Nanobody design against a HicB family antitoxin

The target was a type II toxin-antitoxin system HicB family antitoxin from Erysipelotrichaceae, possibly a single domain of it: MATYPVVVTKEGRMFVVLFPDFNGMSAFGETFEKALDKGADALKATLRLLKRDGEKFPRASDAKRLDLVKILRERSLNPAQETRITAISVDVDS

The starting nanobody, numbered sequentially rather than by an antibody scheme, was: QVQLVESGGGLVQAGGSLRLSCAASGSILSSLDVGWYRQAPGKQRELVAAIKPLDRTNYADSVKGRFTLSRDNAKNTVYLQMNSLKPEDTAVYYCNVRITRDYWGQGTQVTVSS

Modelled complex:
């Protein structure tokens, strides 16, 4: 089980899920739930590739210490947009 | 190592077109920044075009209007359409993704004859 914080915001009509610990890896969906589902798929696929290649998983950031403005600006997203922080957990071995 | 496979290079006359492909195992390219770089002999590797998961493409000034970057998520593939090719576009073209570090393909040679 691996858990990472994510930042969820909107761009237009799409929800965007950003992974600060994966160089801005992102997923999106038409609803909050669909975006989180796509985020979980992306996280699992990425961790499986890192594990297959013998690479270490990145350390998970502390959600309470994320700089949301910097994270959003680096991805050219609006920092004033409603934004949530949550976490995604995946089981790489399942 | 994360495997990126470039294809589509070759020899073409000036004014011609080529389409480069970058494929990866797994469905990761739709969620990652993907870049195309090129390196001519004796020169440094330079960015040609990049595509972001949510964002549009960006291009080096030298290729704007001639090159088009696109993504086919169903095939987990990124394409670089190169039109109006010039001899100065001759280089090895590399696909790049960054996950925790940079991953590179082996490159595909593009040669544009005058």
């Amino acid at each position: 089980m691996a858990t990472y914080p994510v930042v969820v915001t909107k761009e237009g009509r799409m929800f965007v899920v950003l992974f600060p610990d994966f160089n801005g890896m992102s997923a999106f969906g038409e609803t909050f739930e669909k975006a989180l589902d796509k985020g979980a798929d992306a996280l699992k696929a990425t961790l499986r590739l890192l594990k297959r290649d013998g690479e270490k998983f990145p350390r998970a950031s502390d959600a309470k210490r994320l700089d949301l403005v910097k994270i959003l600006r680096e991805r050219s997203l609006n920092p004033a947009q409603e934004t949530r922080i949550t976490a995604i957990s995946v089981d790489v071995d399942s | 190592q994360v495997q990126l496979v470039e294809s589509g290079g070759g020899l073409v006359q000036a004014g011609g077109s080529l389409r480069l492909s970058c494929a990866a195992s797994g469905s990761i390219l739709s969620s990652l920044d993907v870049g195309w770089y090129r390196q001519a002999p004796g020169k440094q590797r330079e960015l040609v075009a990049a595509i972001k998961p949510l964002d549009r493409t960006n291009y080096a000034d030298s290729v704007k209007g001639r090159f088009t970057l696109s993504r086919d998520n169903a095939k987990n593939t990124v394409y670089l359409q190169m039109n109006s090719l010039k001899p100065e576009d001759t280089a090895v073209y590399y696909c790049n993704v960054r996950i925790t570090r940079d991953y590179w393909g082996q490159g595909t040679q593009v040669t544009v004859s005058s």

All the structures and binding outcomes here came from a model, and none was measured.

Round 1 made two mutations in the nanobody's CDR3, R98H and T100F. Predicted affinity decreased sharply against the starting design, which remained the baseline. R98 had rested against the target's loop residue N23, which histidine only grazed. Phenylalanine kept the threonine's contact with target P58 and also reached D21, F22 and L50, while binder S25 lost its hydrogen bond to target R52. The broader contact evidently wasn't enough, though neither mutation could be blamed separately.

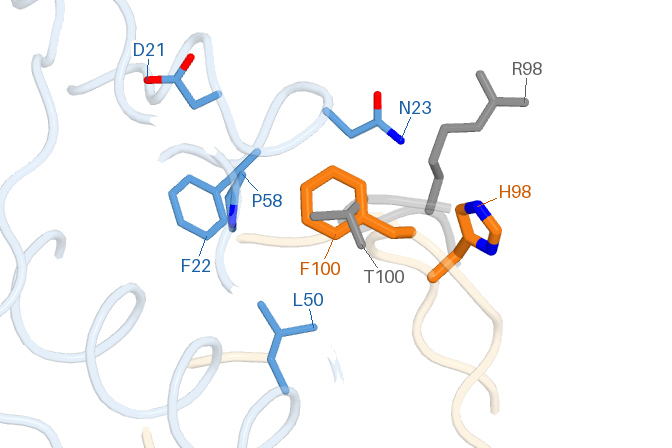
R98H and T100F near target N23, F22 and P58, with old side chains in gray, new ones in orange and target residues in blue. Only one of the repeated predictions is pictured each time, with dashes for its possible hydrogen bonds; a bond that most other predictions lack is treated as absent in the text.

Round 2 tried S31Y in CDR1, and the predicted effect was positive. Serine had paired backbone to backbone with target S26 and made a further hydrogen bond to that residue's backbone. Tyrosine kept the pairing and traded the extra bond for contact with target A27 and the helix residue A42. Alanines leave room for a broad ring, so covering them probably helped. This design became the baseline.

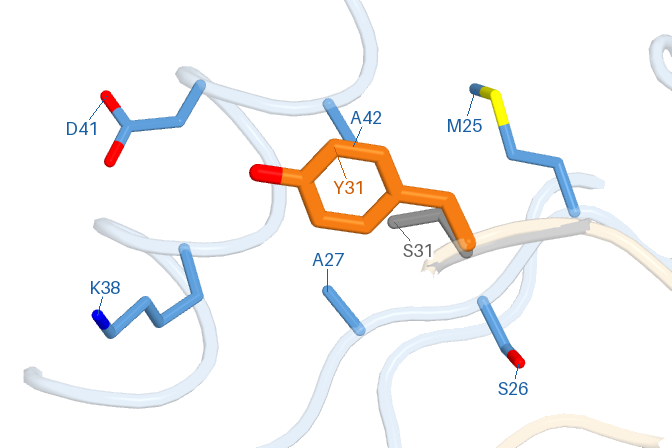
S31Y with target S26, A27 and A42.

In round 3, the mutation was R56K in CDR2, and predicted affinity held steady. Arginine had both leaned against the target's strand residue E11 and formed a salt bridge with it. Lysine kept only the salt bridge, suggesting that either positive side chain could serve. The baseline kept arginine.

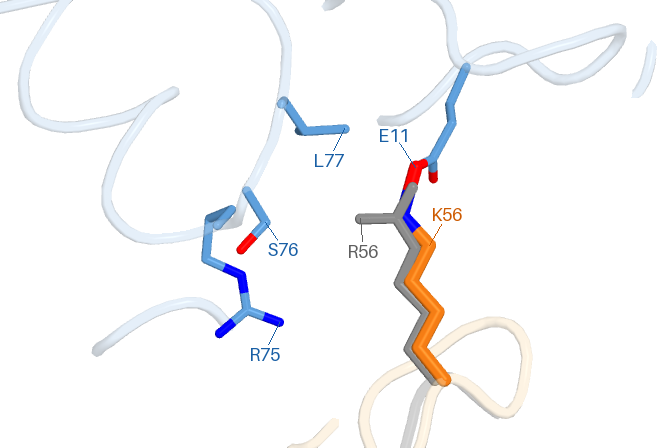
R56K with target E11, S76 and L77.

Round 4 brought L32F in CDR1, with a neutral predicted effect. Leucine had touched target M25, and phenylalanine extended to T46 on the helix as well. Elsewhere, binder K52 came close to the similarly charged target R75, which may have offset any benefit. The mutation was not kept.

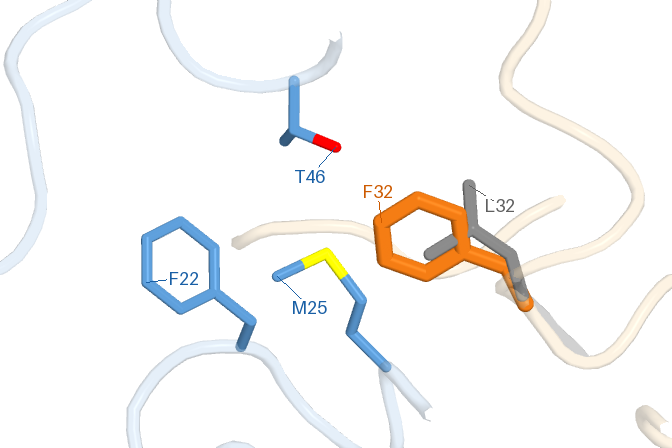
L32F with target F22, M25 and T46.

Round 5 combined L32W in CDR1 with P53L in CDR2. Predicted affinity increased. Where leucine had reached only target M25, tryptophan lay against F22, G24, M25 and T46 and hydrogen-bonded to T46. Its large ring carries an NH donor, which suits a mostly nonpolar site containing a hydroxyl. At binder position 53, proline's contact with target F28 gave way to leucine's with R75 and L77. Binder D33 also gained backbone pairing with target G24. Either mutation could have contributed, and both entered the baseline.

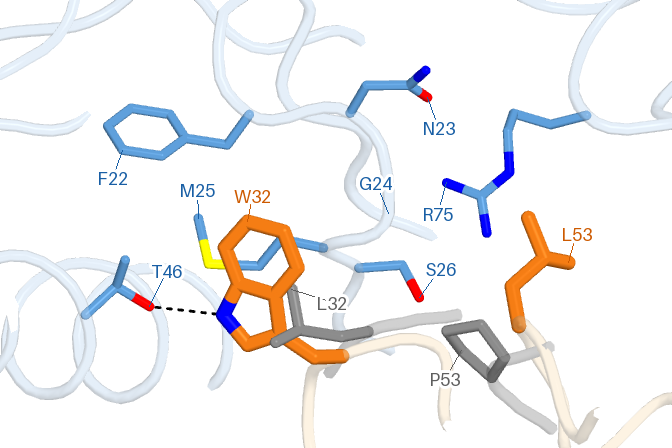
L32W and P53L with target F22, G24, M25, T46 and R75.

Round 6 tested S27R in CDR1, which left predicted affinity essentially unchanged. Serine had just brushed target A45, and arginine found no lasting partner. A long, charged side chain seemed to have little to do at this edge of the interface, and serine stayed.

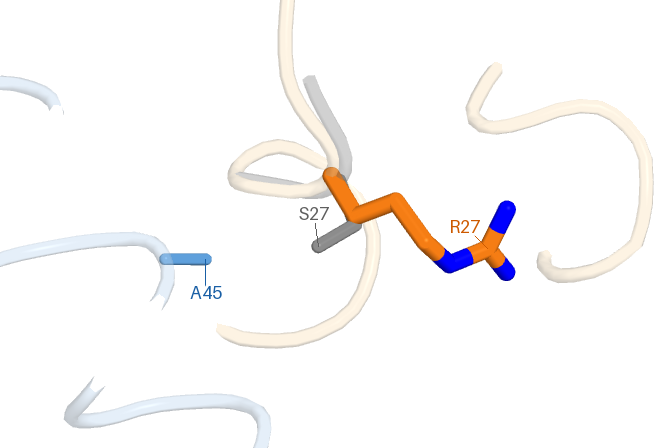
S27R with target A45.

For round 7, the mutation was Y103T in CDR3, and the predicted effect was neutral. Tyrosine had lain against target L49 and hydrogen-bonded to D53, whereas threonine made no persistent contact. The backbone of binder V2 picked up a hydrogen bond to target D53, perhaps compensating. The baseline was unchanged.

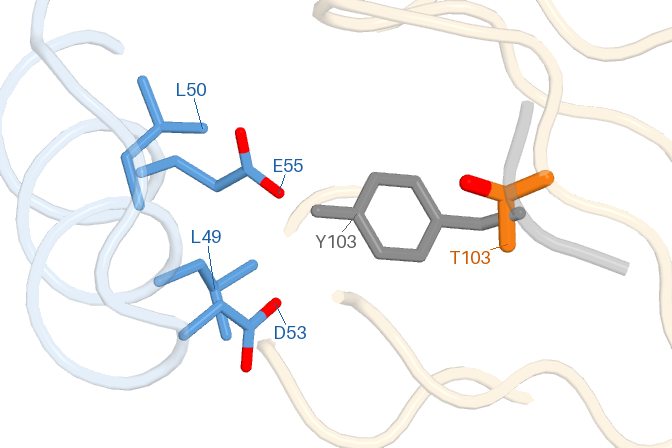
Y103T with target L49 and D53.

Round 8 paired W32Y in CDR1 with L53V in CDR2, and predicted affinity stayed about level. Tyrosine retained the contacts with target G24 and M25 and the hydrogen bond to T46, but no longer reached F22. Valine held on to target L77 and gave up R75. An aromatic ring with a hydrogen-bonding group, together with a smaller hydrophobic residue, apparently sufficed. The baseline kept W32 and L53.

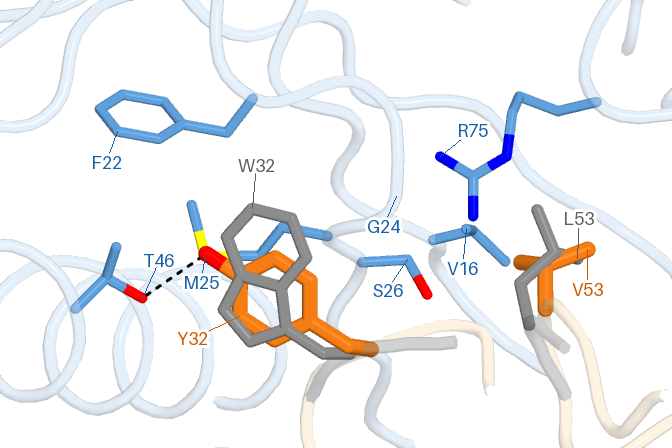
W32Y and L53V with target F22, G24, M25, T46 and R75.

Round 9 introduced I28G in CDR1. The predicted effect was negative. Isoleucine had sat against L49 on the target helix, and glycine, having no side chain, lost that contact. Giving up a hydrophobic pairing was the likely cost, and glycine may also have loosened the loop. Isoleucine was retained.

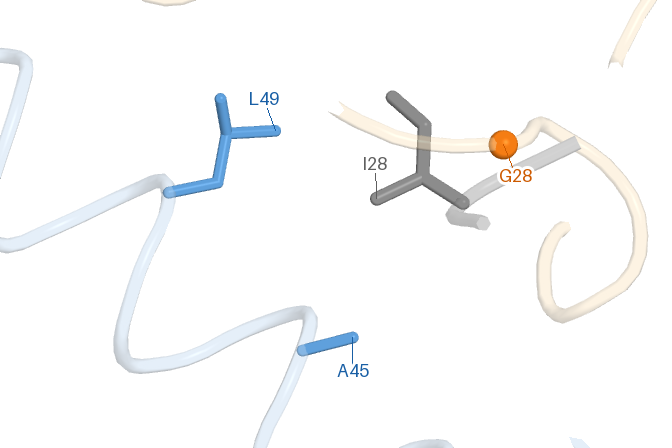
I28G with target A45 and L49.

With S27D in round 10, predicted affinity showed no real change. Aspartate skimmed target A45 just as serine had, although binder S25 regained its hydrogen bond to target R52. This CDR1 position had now tolerated either charge, as expected of a peripheral residue. The baseline stood.

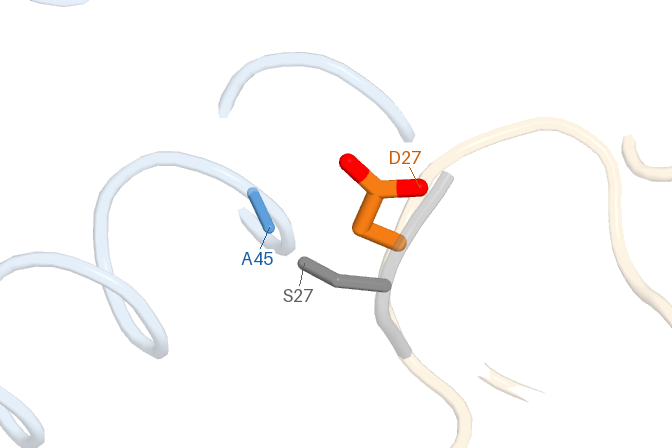
S27D with target A45.

Round 11 tried Y103F in CDR3, for a neutral predicted effect. Removing the hydroxyl removed the hydrogen bond to target D53, while the ring still lay against L49 and also met D53. That bond therefore looked dispensable, and the mutation was not adopted.

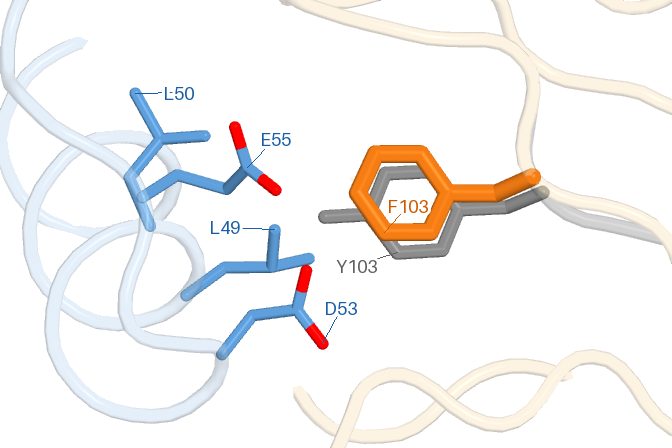
Y103F with target L49 and D53.

In round 12, Y31G in CDR1 decreased predicted affinity. Glycine preserved the backbone pairing with target S26 but lost the ring's contacts with D41 and A42. Binder I28 also shifted away from target L49, and binder D33 lost its salt bridge to target R75. The ring may thus have helped position the loop as well as cover the helix. Tyrosine stayed.

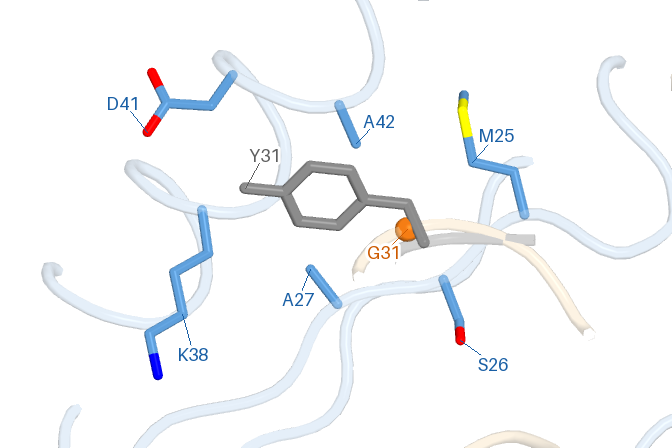
Y31G with target S26, D41 and A42.

Round 13 joined Y31I in CDR1 with I99L in CDR3, and the predicted effect was strongly negative. Isoleucine at 31 kept the pairing with target S26 and the contact with A42, but missed D41. At 99, faint contacts with target T46, L49 and L50 became faint contacts with N23 and T46. Binder W32 also lost hold of target F22 and G24. A disturbed fit around the tryptophan was plausible, but the two mutations' effects could not be separated. Both were discarded.

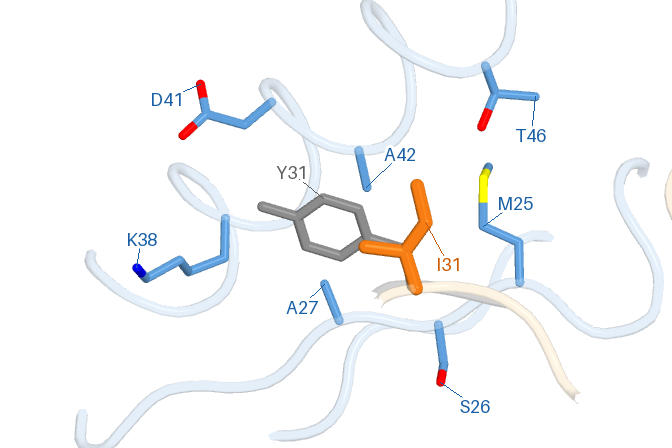
Y31I with target S26, D41 and A42.

Round 14 made the CDR1 mutation Y31F, and predicted affinity was much the same. Phenylalanine reproduced tyrosine's backbone pairing with target S26 and its contacts with D41 and A42. Taken with the serine and glycine results, this pointed to the ring, rather than the hydroxyl, as the useful part. The baseline kept tyrosine.

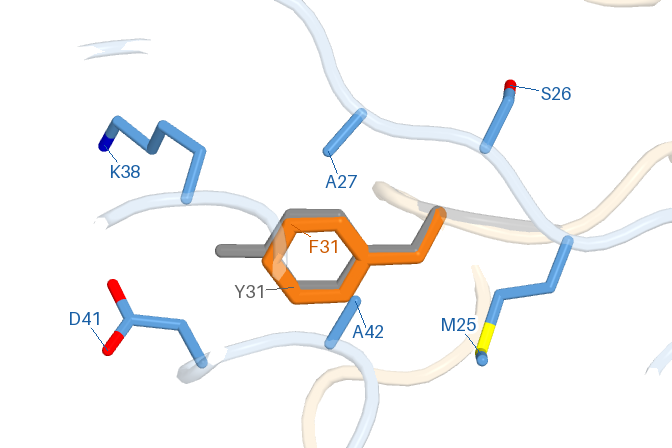
Y31F with target S26, D41 and A42.

Round 15 placed T100R in CDR3. The predicted effect was neutral. Threonine had touched target L50 and hydrogen-bonded to E55. Arginine lay along L50 and P58 but formed no salt bridge with E55, so one modest interaction seemed to replace another. Threonine remained.

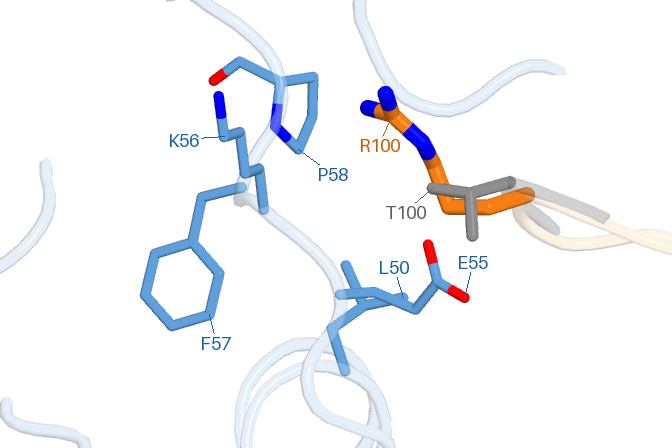
T100R with target L50, E55 and P58.

In round 16 came I99V, also in CDR3, and predicted affinity hardly moved. Both side chains made only glancing contact with target T46, L49 and L50. So loose a fit could presumably spare one carbon, and the baseline kept isoleucine.

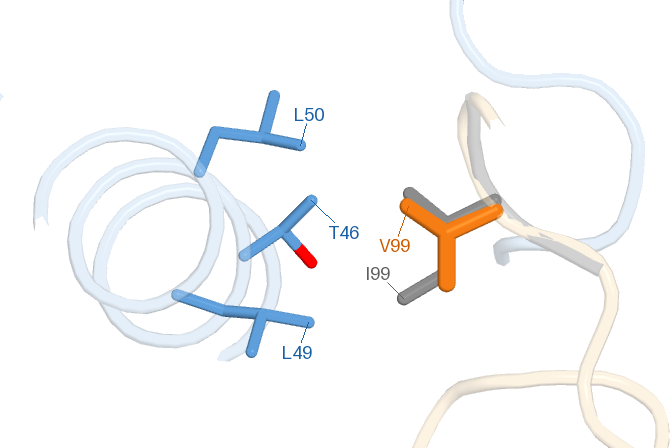
I99V with target T46, L49 and L50.

Round 17 tested Y103I in CDR3, with no appreciable predicted effect. Isoleucine lost tyrosine's hydrogen bond to target D53 and only just reached L49. Once again, the ring's contacts appeared to matter little. The mutation was not carried forward.

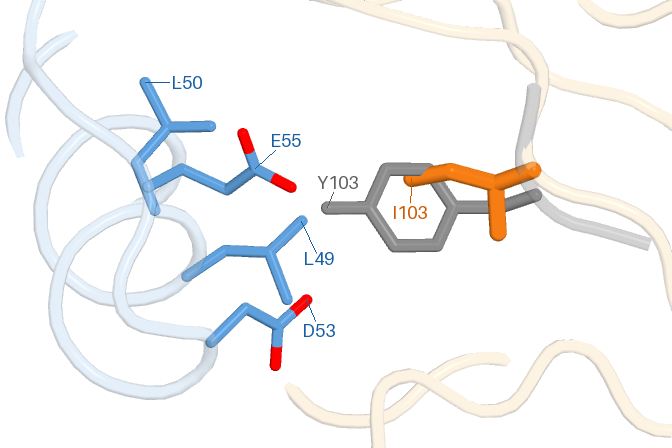
Y103I with target L49 and D53.

Round 18 tested Y103N at the same position, and predicted affinity increased. Asparagine gave up the contacts with target L49 and D53 and made no stable ones of its own. However, Q1, in the binder's framework, now settled against target L50, hydrogen-bonded to R52 through the backbone, and formed another hydrogen bond to E55. The benefit may have come indirectly from this repositioned N-terminus. Simply making room could not explain it, since threonine had also vacated the site without a gain. Y103N joined the baseline.

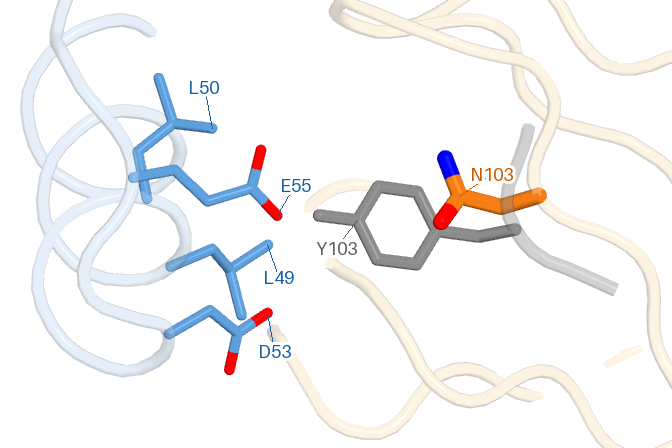
Y103N with target L49, L50, D53 and E55.

Round 19 made the mutation R98T in CDR3. Its predicted effect was negative. Threonine actually sat more firmly against target N23 than arginine had, so the local contact didn't explain the result. Binder Q1, however, lost its contact with target L50 and its backbone hydrogen bonds to R52 and D53. Arginine may have supported that arrangement indirectly, and it was retained.

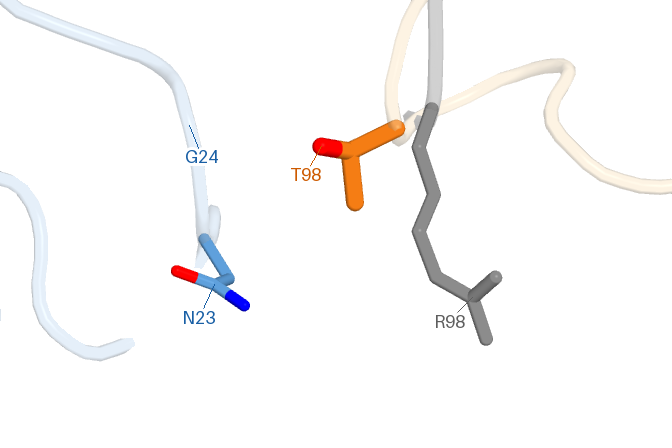
R98T with target N23 and G24.

The best design was therefore the one from round 18, carrying S31Y, L32W, P53L and Y103N. Its predicted affinity was far higher than that of the starting nanobody, and its interface was modelled with confidence. Its sequence was: QVQLVESGGGLVQAGGSLRLSCAASGSILSYWDVGWYRQAPGKQRELVAAIKLLDRTNYADSVKGRFTLSRDNAKNTVYLQMNSLKPEDTAVYYCNVRITRDNWGQGTQVTVSS

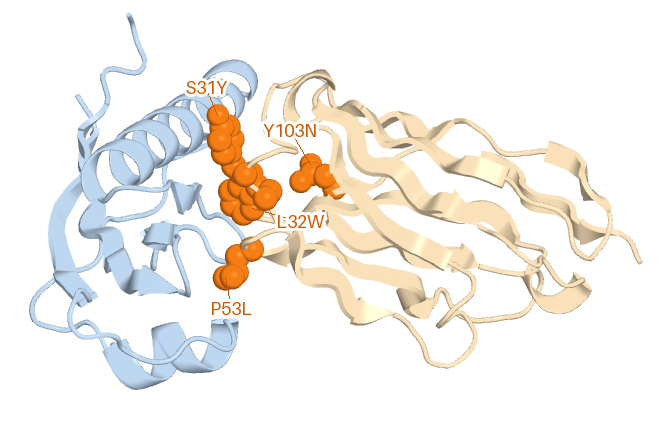
The whole final complex, with the target in pale blue, the binder in pale orange and side chains that differ from the start as orange spheres.

So what did this target want from a binder? The predictions favored a CDR1 that paired its backbone with the target loop, through binder residues 31 and 33 to target S26 and G24, while covering the neighboring helix. They favored a hydrophobic side chain at binder position 28 against target A45 and L49, and tyrosine or phenylalanine at 31 over target D41 and A42. At binder position 32, the best designs had tryptophan or tyrosine, covering target M25 and hydrogen-bonding to T46, always together with leucine or valine at 53 against target L77.

Around that core, binder L54 covered the target's strand residues E11, M14, V16 and F28, and salt bridges linked binder D33 to target R75, R56 to target E11, and R101 to target E55. Of these binder residues, only R56 was varied, and lysine did about as well. The predictions also favored keeping arginine at binder position 98 and placing asparagine at 103, where the gain coincided with the binder's N-terminus meeting the end of the target helix.

Binder positions 27 and 100 tolerated the single mutations tried, and 99 accepted valine. The predictions argued against glycine at 28 or 31, threonine at 98, and the combinations R98H with T100F and Y31I with I99L. They also argued against judging a side chain by its own contacts alone, because what happened elsewhere in the interface could matter as much.